An antibody Fv against 6-carboxy-5,6,7,8-tetrahydropterin synthase

The surface under this antibody is a patch of helices and adjoining loops on 6-carboxy-5,6,7,8-tetrahydropterin synthase from Taylorella equigenitalis, where acidic and basic side chains lie among aliphatic ones. Every structure and every effect on binding here is computed, and none is measured.

Target sequence: MKVVKTFNFDIAHLLDGHDGKCKNLHGHTYRLEVEVAGPVIEDGPKKGMVIDFADLKSVVDDLIIARMDHAFLYDSTNERETAIAQLLEGWNMKTYPFKHRTTAENISRHIFDLLRERLEGVNRVRLWETPSSYSECTFDDEI

Starting Fv: VH: EVQLQQSGAELVRPGALVKLSCKASGFRFSNFLLHWVKQRPEQGLELIGWIRMNSGKTIYDPKFQDKASITADTSSNTAYLQLSSLTSEDTAVYYCARINPLRFDYWGQGTTLTVSS VL: DIKMTQSPSSMSASLGESVTITCKASRDIDGFLSWYQQKPWKSPKTLIYYADRLDDGVPSRFSGSGSGQDYSLTISSLESDDTATYYCLQDYEYPWTFGSGTKLELK

Predicted structure:
């Protein structure tokens, strides 16, 4: 059995060294889909559910939304992106470091890995950059 | 009621292999993650690892990758920790613990392993 | 790996006093820190998670605080039942790592 919950969050970033428009500071409104798969719970107040959507919402809000929404996402291994983050932090603005370039692929993989450490049945994460384009991470991508 | 019941104390010789068990009641491993934790007086608590049920992939702290093997039997709702090539450094209390997304909310009673020559 | 430096390693205090135990992370862990109490011969028990959230059934005299790299557990109005070892745990980045523990004894 599978259940899916959708979330939204806004970010700003740049891809330092990109040969196109993404080298410039810009924003995204991401749509995030989180899919949980597994057998239904057999006993207790959550009986008949794969996961309670309120519990799923709480975890995703704490691990992802609260930390990334309205943040400057940056590659902490990149000197220019880190310098921008330090400036923003000095102004008490919100930042979020990655250990890789902040592409949709890397962001979706990061989100997937964070959720899988906490929730048994996290099956798929899908991150939409536009209404027509997304990056997707599944457990098959964990080789 | 959630409970984690661990197997009894073990006294073993160096070089041996041991398999510790943790039986869950009140929940299924297919719905929740279970971790193994080692405790020694001087070293405190150390996370060993856990298993992802949907992929079968085991995740270990690198310090335990060549020491520990974590498995589960879904039919008996029991998780296992196998420790190989035992030395005196493996003498410890071993716990199983359930993650409730942001914390370990239930712990087994612990299994004492003594490796004695 | 993120190293957790917990201090003090041991302490003695009197009934009714307040004590503070600290954990410093080697990197920013963004509030992903929990505190566990372990009484002699017992398994650990959660006190605080996500830096400052009190777990169910834990007395309000326990409190957590901190951000970034620096975190504290405060126990106000010590009771005899608080004789235990206290551990912090960071769960920001795998492998998740514990502090070395603080043994609290009442005089």
């Amino acid at each position: 059995m599978k259940v899916v919950k959708t979330f939204n969050f806004d970010i700003a970033h740049l891809l330092d060294g990109h040969d196109g428009k993404c080298k410039n500071l810009h924003g995204h409104t991401y749509r995030l889909e989180v899919e949980v798969a597994g057998p239904v719970i057999e006993d207790g107040p959550k009986k008949g559910m794969v996961i309670d959507f309120a519990d799923l919402k709480s975890v995703v809000d704490d691990l992802i939304i609260a930390r990334m929404d309205h943040a400057f996402l940056y590659d902490s291994t990149n000197e220019r992106e880190t310098a921008i983050a330090q400036l923003l932090e000095g102004w008490n603005m919100k930042t979020y470091p990655f250990k890789h370039r902040t592409t949709a692929e890397n962001i979706s993989r990061h989100i997937f890995d964070l959720l899988r450490e906490r929730l048994e049945g996290v099956n798929r994460v899908r991150l939409w950059e536009t209404p027509s384009s997304y990056s997707e991470c599944t457990f098959d991508d964990e080789i | 009621e959630v409970q984690l019941q661990q197997s009894g104390a073990e006294l073993v010789r160096p070089g041996a292999l041991v398999k510790l068990s943790c039986k869950a009641s009140g929940f299924r491993f297919s719905n929740f993650l279970l971790h193994w934790v080692k405790q020694r007086p001087e070293q405190g608590l150390e996370l060993i690892g856990w298993i992802r049920m949907n992929s079968g992939k085991t995740i270990y702290d690198p310090k335990f990758q060549d020491k520990a093997s974590i498995t589960a039997d879904t039919s008996s709702n029991t998780a296992y920790l196998q420790l190989s090539s035992l030395t005196s450094e493996d003498t410890a209390v071993y716990y199983c613990a359930r993650i409730n997304p942001l914390r370990f909310d239930y712990w087994g009673q612990g299994t004492t392993l003594t490796v004695s020559s | 790996d993120i190293k957790m430096t917990q201090s003090p390693s041991s302490m003695s205090a009197s009934l009714g006093e307040s004590v503070t135990i600290t954990c410093k992370a080697s990197r920013d862990i963004d509030g992903f820190l929990s505190w566990y109490q372990q009484k002699p011969w017992k398994s650990p028990k959660t006190l605080i998670y996500y830096a400052d959230r009190l777990d169910d059934g834990v007395p309000s005299r326990f409190s957590g605080s901190g951000s970034g790299q620096d975190y504290s557990l405060t126990i106000s109005s010590l009771e005899s039942d608080d004789t235990a070892t206290y551990y912090c745990l960071q769960d920001y980045e795998y492998p998740w790592t514990f502090g070395s523990g603080t043994k609290l004894e009442l005089k």

Numbering runs sequentially along each chain, with no antibody scheme applied. Each round makes its swaps on the template, the best design so far, and is compared with it.

At the outset, heavy-chain CDR-H1 lies against target P39 and the stretch from target E117 to E120. CDR-H2 meets target R116, E117 and E120, while CDR-H3 reaches target V59, D62 and R118. The light chain faces target D62, L63, R67, K99 and R118.

Round 1. Carrying heavy-chain N31D, the complex is predicted to be far less stable than the template. The CDR-H1 asparagine hydrogen-bonds to the backbone of target P39, and the variant has no reliable pose. Aspartate cannot donate a hydrogen bond as the amide can, which may matter in this arrangement. The template stays.

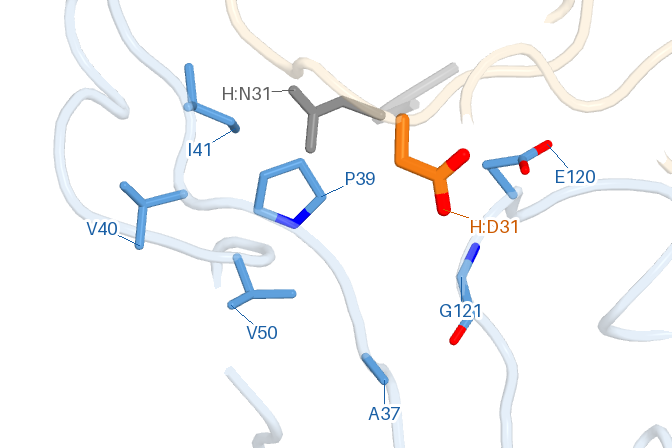
Heavy-chain N31D laid onto the earlier pose near target P39, V40 and E120, with the old side chain gray, the new one orange and target residues blue. Each close-up shows one of several predicted models, with close polar atoms joined by dashes; a bond that most other predictions lack is treated as absent in the text.

Round 2. The model says light-chain D30W greatly weakens the interface. This CDR-L1 aspartate forms a salt bridge with target R67. Tryptophan removes the charge and adds a bulky ring, either of which could explain why the Fv finds no convincing placement. The swap is dropped.

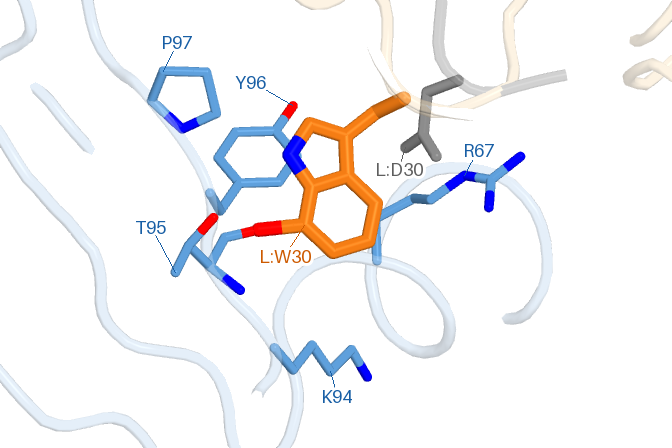
Light-chain D30W with target R67, K94, Y96 and P97.

Round 3. With heavy-chain N54Y and light-chain D30E in place, predicted binding falls sharply. In the template, the backbone of heavy-chain N54 in CDR-H2 hydrogen-bonds to target E120, and light-chain D30 pairs with target R67. Tyrosine adds bulk, while glutamate keeps the charge on a longer arm. The pose is too uncertain to blame either, and neither is kept.

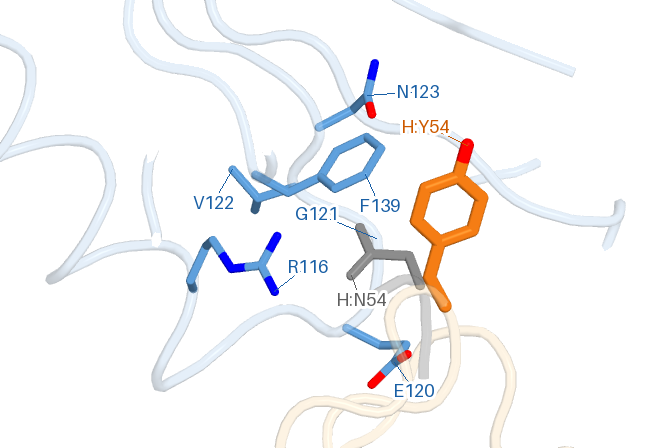
Heavy-chain N54Y laid onto the earlier pose near target R116, E120 and F139.

Round 4 looks at heavy-chain N31D with heavy-chain P101H, and the predicted call is enhanced binding. The CDR-H3 proline rests on target V59 and makes a backbone hydrogen bond to target R118. Histidine instead lies against target I51 and L119, with a main-chain bond to R118.

The pose shifts. Heavy-chain D31 gives up the asparagine's bond to target P39 and forms a salt bridge with target R116. Heavy-chain R28 now bonds to the backbones of target P39 and V50 and touches target I41, while heavy-chain S30 and L33 lose contacts. Since N31D alone fares badly, the histidine may allow a pose in which the acid finds a partner, though P101H is not tested alone. Both swaps enter the template.

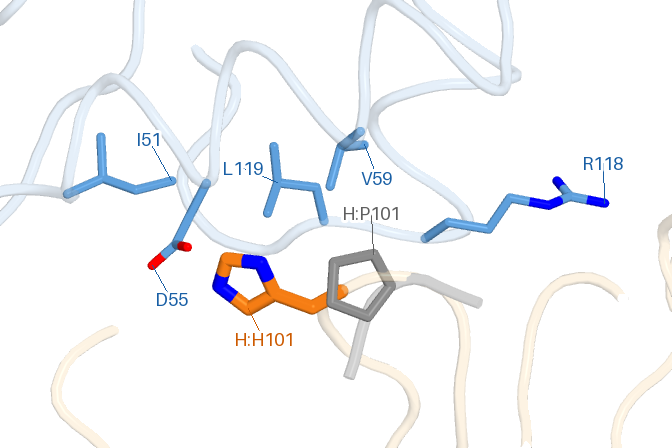
Heavy-chain P101H among target I51, D55, V59, R118 and L119.

Round 5. Heavy-chain L102I with light-chain D91G gives a large predicted affinity loss. Heavy-chain L102 in CDR-H3 nestles against target V59, D62, L63 and R118 and bonds to the R118 main chain. Light-chain D91 in CDR-L3 holds the same arginine by a salt bridge and a backbone hydrogen bond. Isoleucine branches closer to the backbone and glycine removes the charge, so both could disturb this site. No dependable pose emerges, and the pair is discarded.

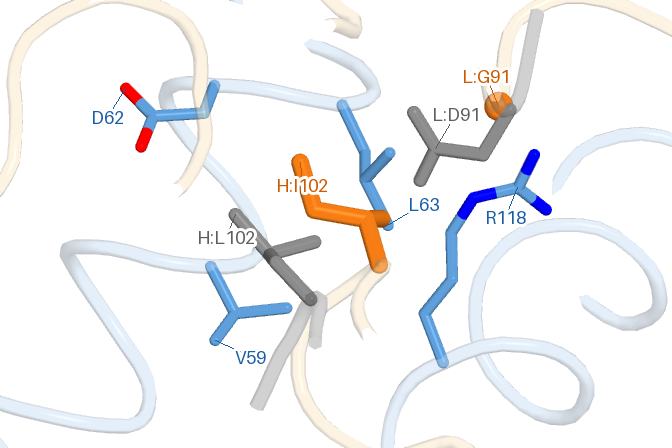
Heavy-chain L102I and light-chain D91G laid onto the earlier pose near target V59, D62, L63 and R118.

Round 6. Carrying light-chain R53Y, the modelled complex appears far less stable. The CDR-L2 arginine forms a salt bridge with target D62, which a neutral tyrosine cannot do. That loss may matter on this template, but there is no trustworthy pose to confirm it. Arginine stays.

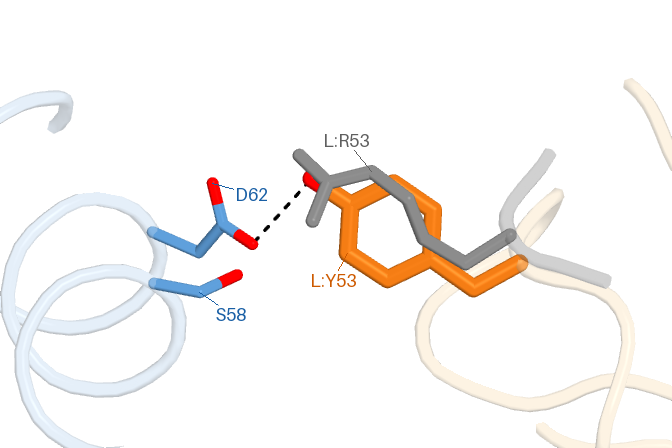
Light-chain R53Y beside target S58 and D62.

Round 7. The model says heavy-chain F32P with light-chain D30E greatly strengthens the interface. The CDR-H1 phenylalanine has no steady target contact, and proline only grazes target E120. Light-chain E30 keeps the salt bridge with target R67. Heavy-chain K57 gains contact with target I143. Heavy-chain R98 trades its salt bridge with target E120 for simple packing, and heavy-chain N100 loses a hydrogen bond to that glutamate.

These contacts do not explain so large a gain. Proline may stiffen the loop, or glutamate may reach its partner more comfortably, but the effects cannot be separated. Both are carried forward.

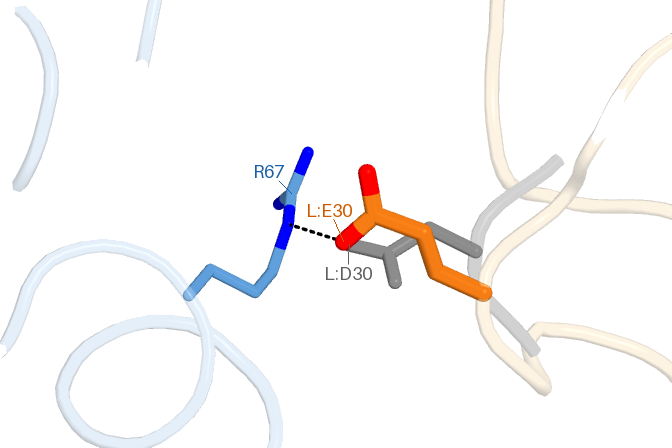
Light-chain D30E beside target R67.

Round 8. With heavy-chain F29Y and R52N in place, predicted binding falls. Heavy-chain F29 in CDR-H1 sits against target V36, A37, G38, V50, E120 and G121. Tyrosine bonds to the V50 backbone but loses V36 and A37, perhaps because its hydroxyl displaces the ring. In CDR-H2, heavy-chain R52 bonds to the backbone of target R116, which asparagine scarcely reaches. Heavy-chain D31 also loses its salt bridge with R116, despite gaining other contacts. The cost cannot be assigned to one swap, and the template is unchanged.

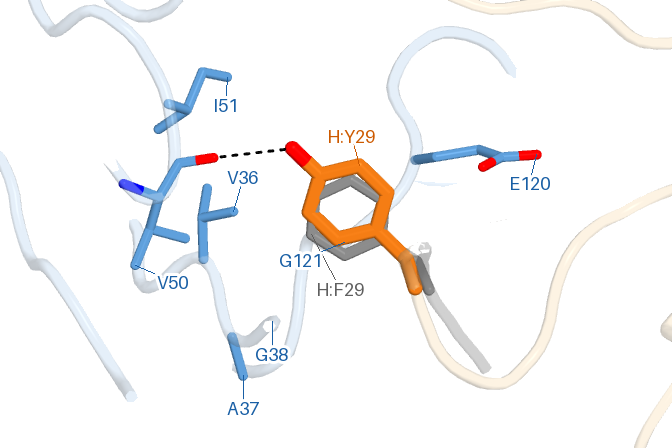
Heavy-chain F29Y among target V36, A37, G38, V50 and E120.

Round 9 looks at light-chain R53Y on the current template, and the predicted call is little change in binding. Arginine here hydrogen-bonds to target S58 and pairs with target D62. Tyrosine lies against D62 and hydrogen-bonds to it, apparently an adequate substitute. Set beside round 6, this suggests that the need for the charge depends on the rest of the design. The template keeps arginine.

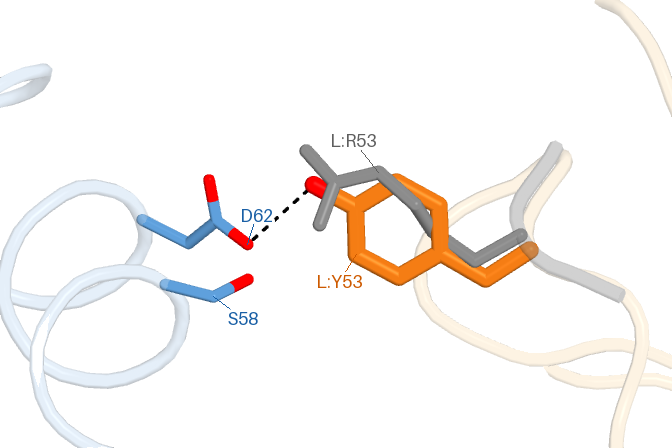
Light-chain R53Y with target S58 and D62.

Round 10. Light-chain F32Q gives a predicted affinity gain. The CDR-L1 phenylalanine leans on target L63 and R67. Glutamine preserves both contacts and adds a hydrogen bond to R67, so it plausibly suits a spot that is part greasy and part charged. Light-chain E30 gains a backbone bond to R67 too. Heavy-chain D31 and S55 now touch target F139, while heavy-chain I99 leaves target R118. This single swap joins the template.

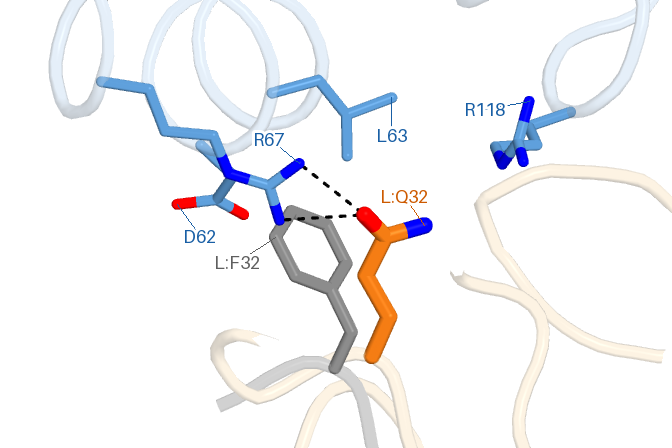
Light-chain F32Q with target D62, L63, R67 and R118.

Round 11. Carrying heavy-chain F27N and K57Y, the complex is predicted to be much less stable. Heavy-chain position 27 has no steady target contact with either side chain, though phenylalanine could support CDR-H1 from within. The CDR-H2 lysine forms a salt bridge with target E142, and tyrosine offers no lasting contact in its place. Heavy-chain R52 loses its bond to the target R116 backbone, while heavy-chain W50 gains contact with target E117. Lost charge pairing or lost loop support could be responsible. Neither swap is kept.

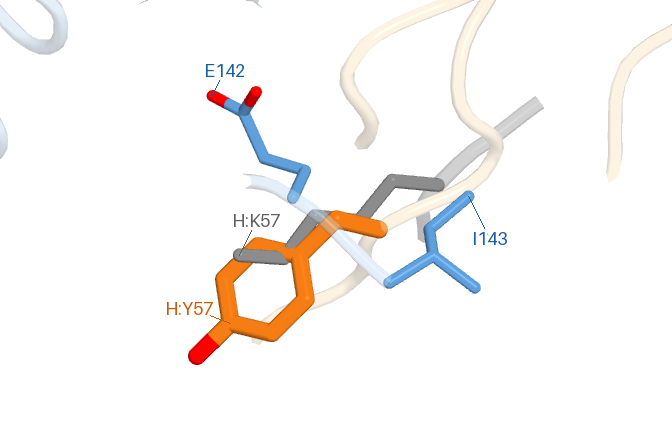
Heavy-chain K57Y near target E142 and I143.

Round 12. The model says heavy-chain R98I with L102W severely weakens the interface. Both sit in CDR-H3, where the arginine rests against target E120 and the leucine fits among target V59, L63 and R118. Isoleucine removes a charge beside an acid, and tryptophan may be too large for the leucine's space. With no credible pose these remain guesses, and the template stands.

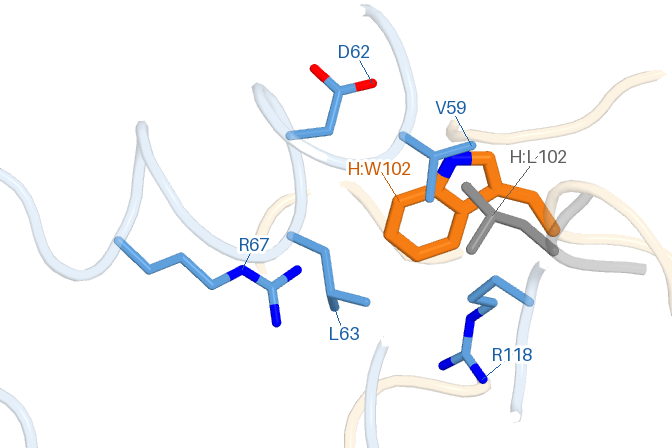
Heavy-chain L102W near target V59, L63, R67 and R118.

Round 13. With heavy-chain R52G in place, predicted binding stays about level. The arginine packs against target R116 and bonds to its backbone, but also brings like charges together. Glycine hardly touches it. Heavy-chain L33 gains contact with R116, heavy-chain W50 and light-chain W96 meet target E117, and light-chain Y50 loses a bond to the target D62 backbone. Relieved repulsion and new packing may offset the losses. The swap is not adopted.

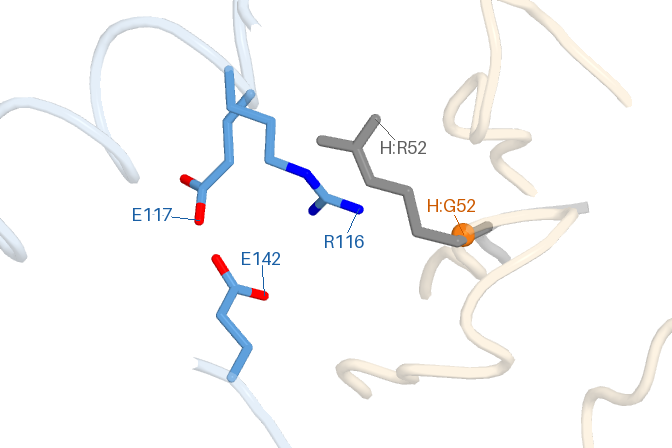
Heavy-chain R52G near target R116, E117 and E142.

Round 14 looks at heavy-chain D31Y with L102E, and the predicted call is much reduced binding. The aspartate pairs with target R116 and touches target F139, and tyrosine cannot keep that salt bridge. Glutamate puts a charge where leucine meets the nonpolar target V59 and L63. Either could be costly, and the variant's placement is unresolved. Both are dropped.

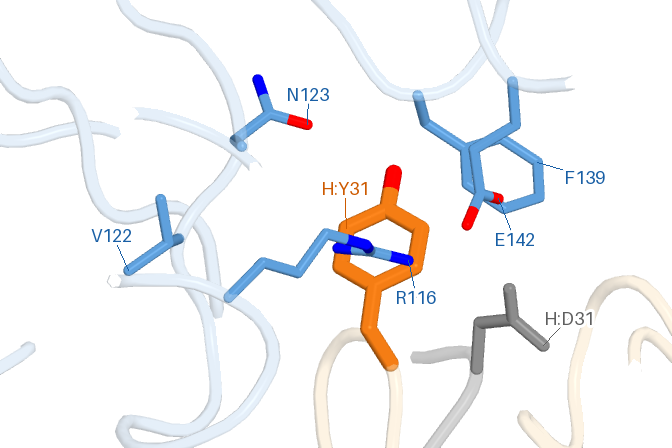
Heavy-chain D31Y laid onto the earlier pose near target R116, F139 and E142.

Round 15. Heavy-chain R52S with S55V gives roughly equal predicted affinity. The new serine trades the arginine's contacts with target R116 for one with target F139, and valine touches F139 as the old serine does. Heavy-chain D31 and L33 gain contacts with R116, and L33 also reaches F139. As in round 13, neighbours seem to compensate for the missing arginine. The template stays.

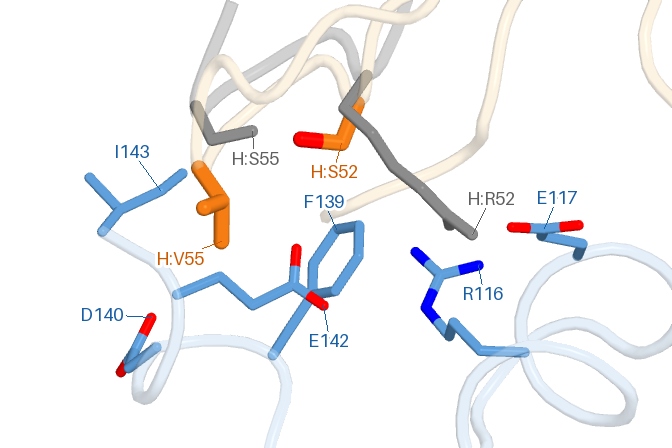
Heavy-chain R52S and S55V near target R116, F139 and E142.

Round 16. Carrying heavy-chain S55G and light-chain Y50W, the modelled complex appears less stable. Glycine loses the serine's contact with target F139, and heavy-chain D31 leaves that ring too. In CDR-L2, tryptophan covers target D62 and L63 but lacks the tyrosine's hydrogen bond to the D62 backbone. Heavy-chain R52 exchanges its bond to the target R116 backbone for a salt bridge with target E142, and light-chain E30 stops packing against target R67. The losses seem to outweigh the gains, and neither swap is kept.

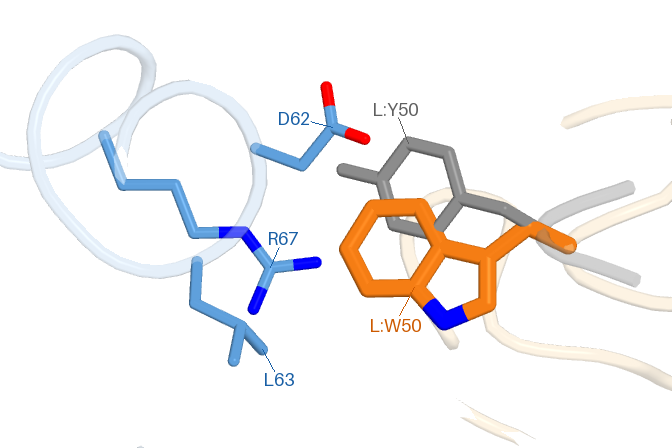
Light-chain Y50W beside target D62, L63 and R67.

The best design overall is the template from round 10, carrying heavy-chain N31D, F32P and P101H and light-chain D30E and F32Q. Its interface is confidently modelled, and its predicted binding is far better than that of the start.

Final Fv: VH: EVQLQQSGAELVRPGALVKLSCKASGFRFSDPLLHWVKQRPEQGLELIGWIRMNSGKTIYDPKFQDKASITADTSSNTAYLQLSSLTSEDTAVYYCARINHLRFDYWGQGTTLTVSS VL: DIKMTQSPSSMSASLGESVTITCKASRDIEGQLSWYQQKPWKSPKTLIYYADRLDDGVPSRFSGSGSGQDYSLTISSLESDDTATYYCLQDYEYPWTFGSGTKLELK

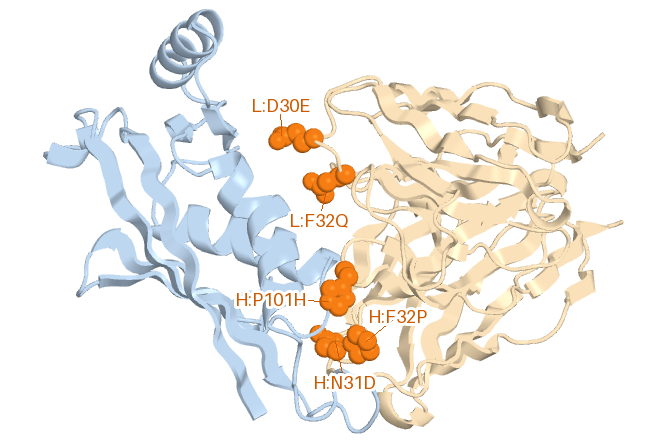
The whole final complex, with the target pale blue, the binder pale orange and side chains that differ from the start as orange spheres.

For this target, the predictions favor acidic partners for its arginines: heavy-chain D31 at target R116, light-chain D91 at target R118 and light-chain E30 at target R67. The clearest single-swap gain is glutamine at light-chain 32, which both packs and hydrogen-bonds beside R67. Basic light-chain R53 and heavy-chain K57 complement target D62 and E142, although tyrosine can replace the former in a suitable background.

At the centre, the favored design has heavy-chain H101 and L102 against target V59, with their main chains bonded to target R118. In CDR-H1, heavy-chain R28 bonds to the target P39 and V50 backbones, F29 covers the strand from target V36 to G38, and P32 is present despite making little contact. Heavy-chain 52 tolerates small side chains.

The predictions argue against tryptophan at light-chain 30. They also counsel caution over replacing heavy-chain L102 or removing the charge at heavy-chain 31, 57 or 98 or light-chain 91, though those swaps come only in pairs. Heavy-chain N31D and light-chain R53Y each fare differently in different company, so a swap is best judged in the design that will carry it.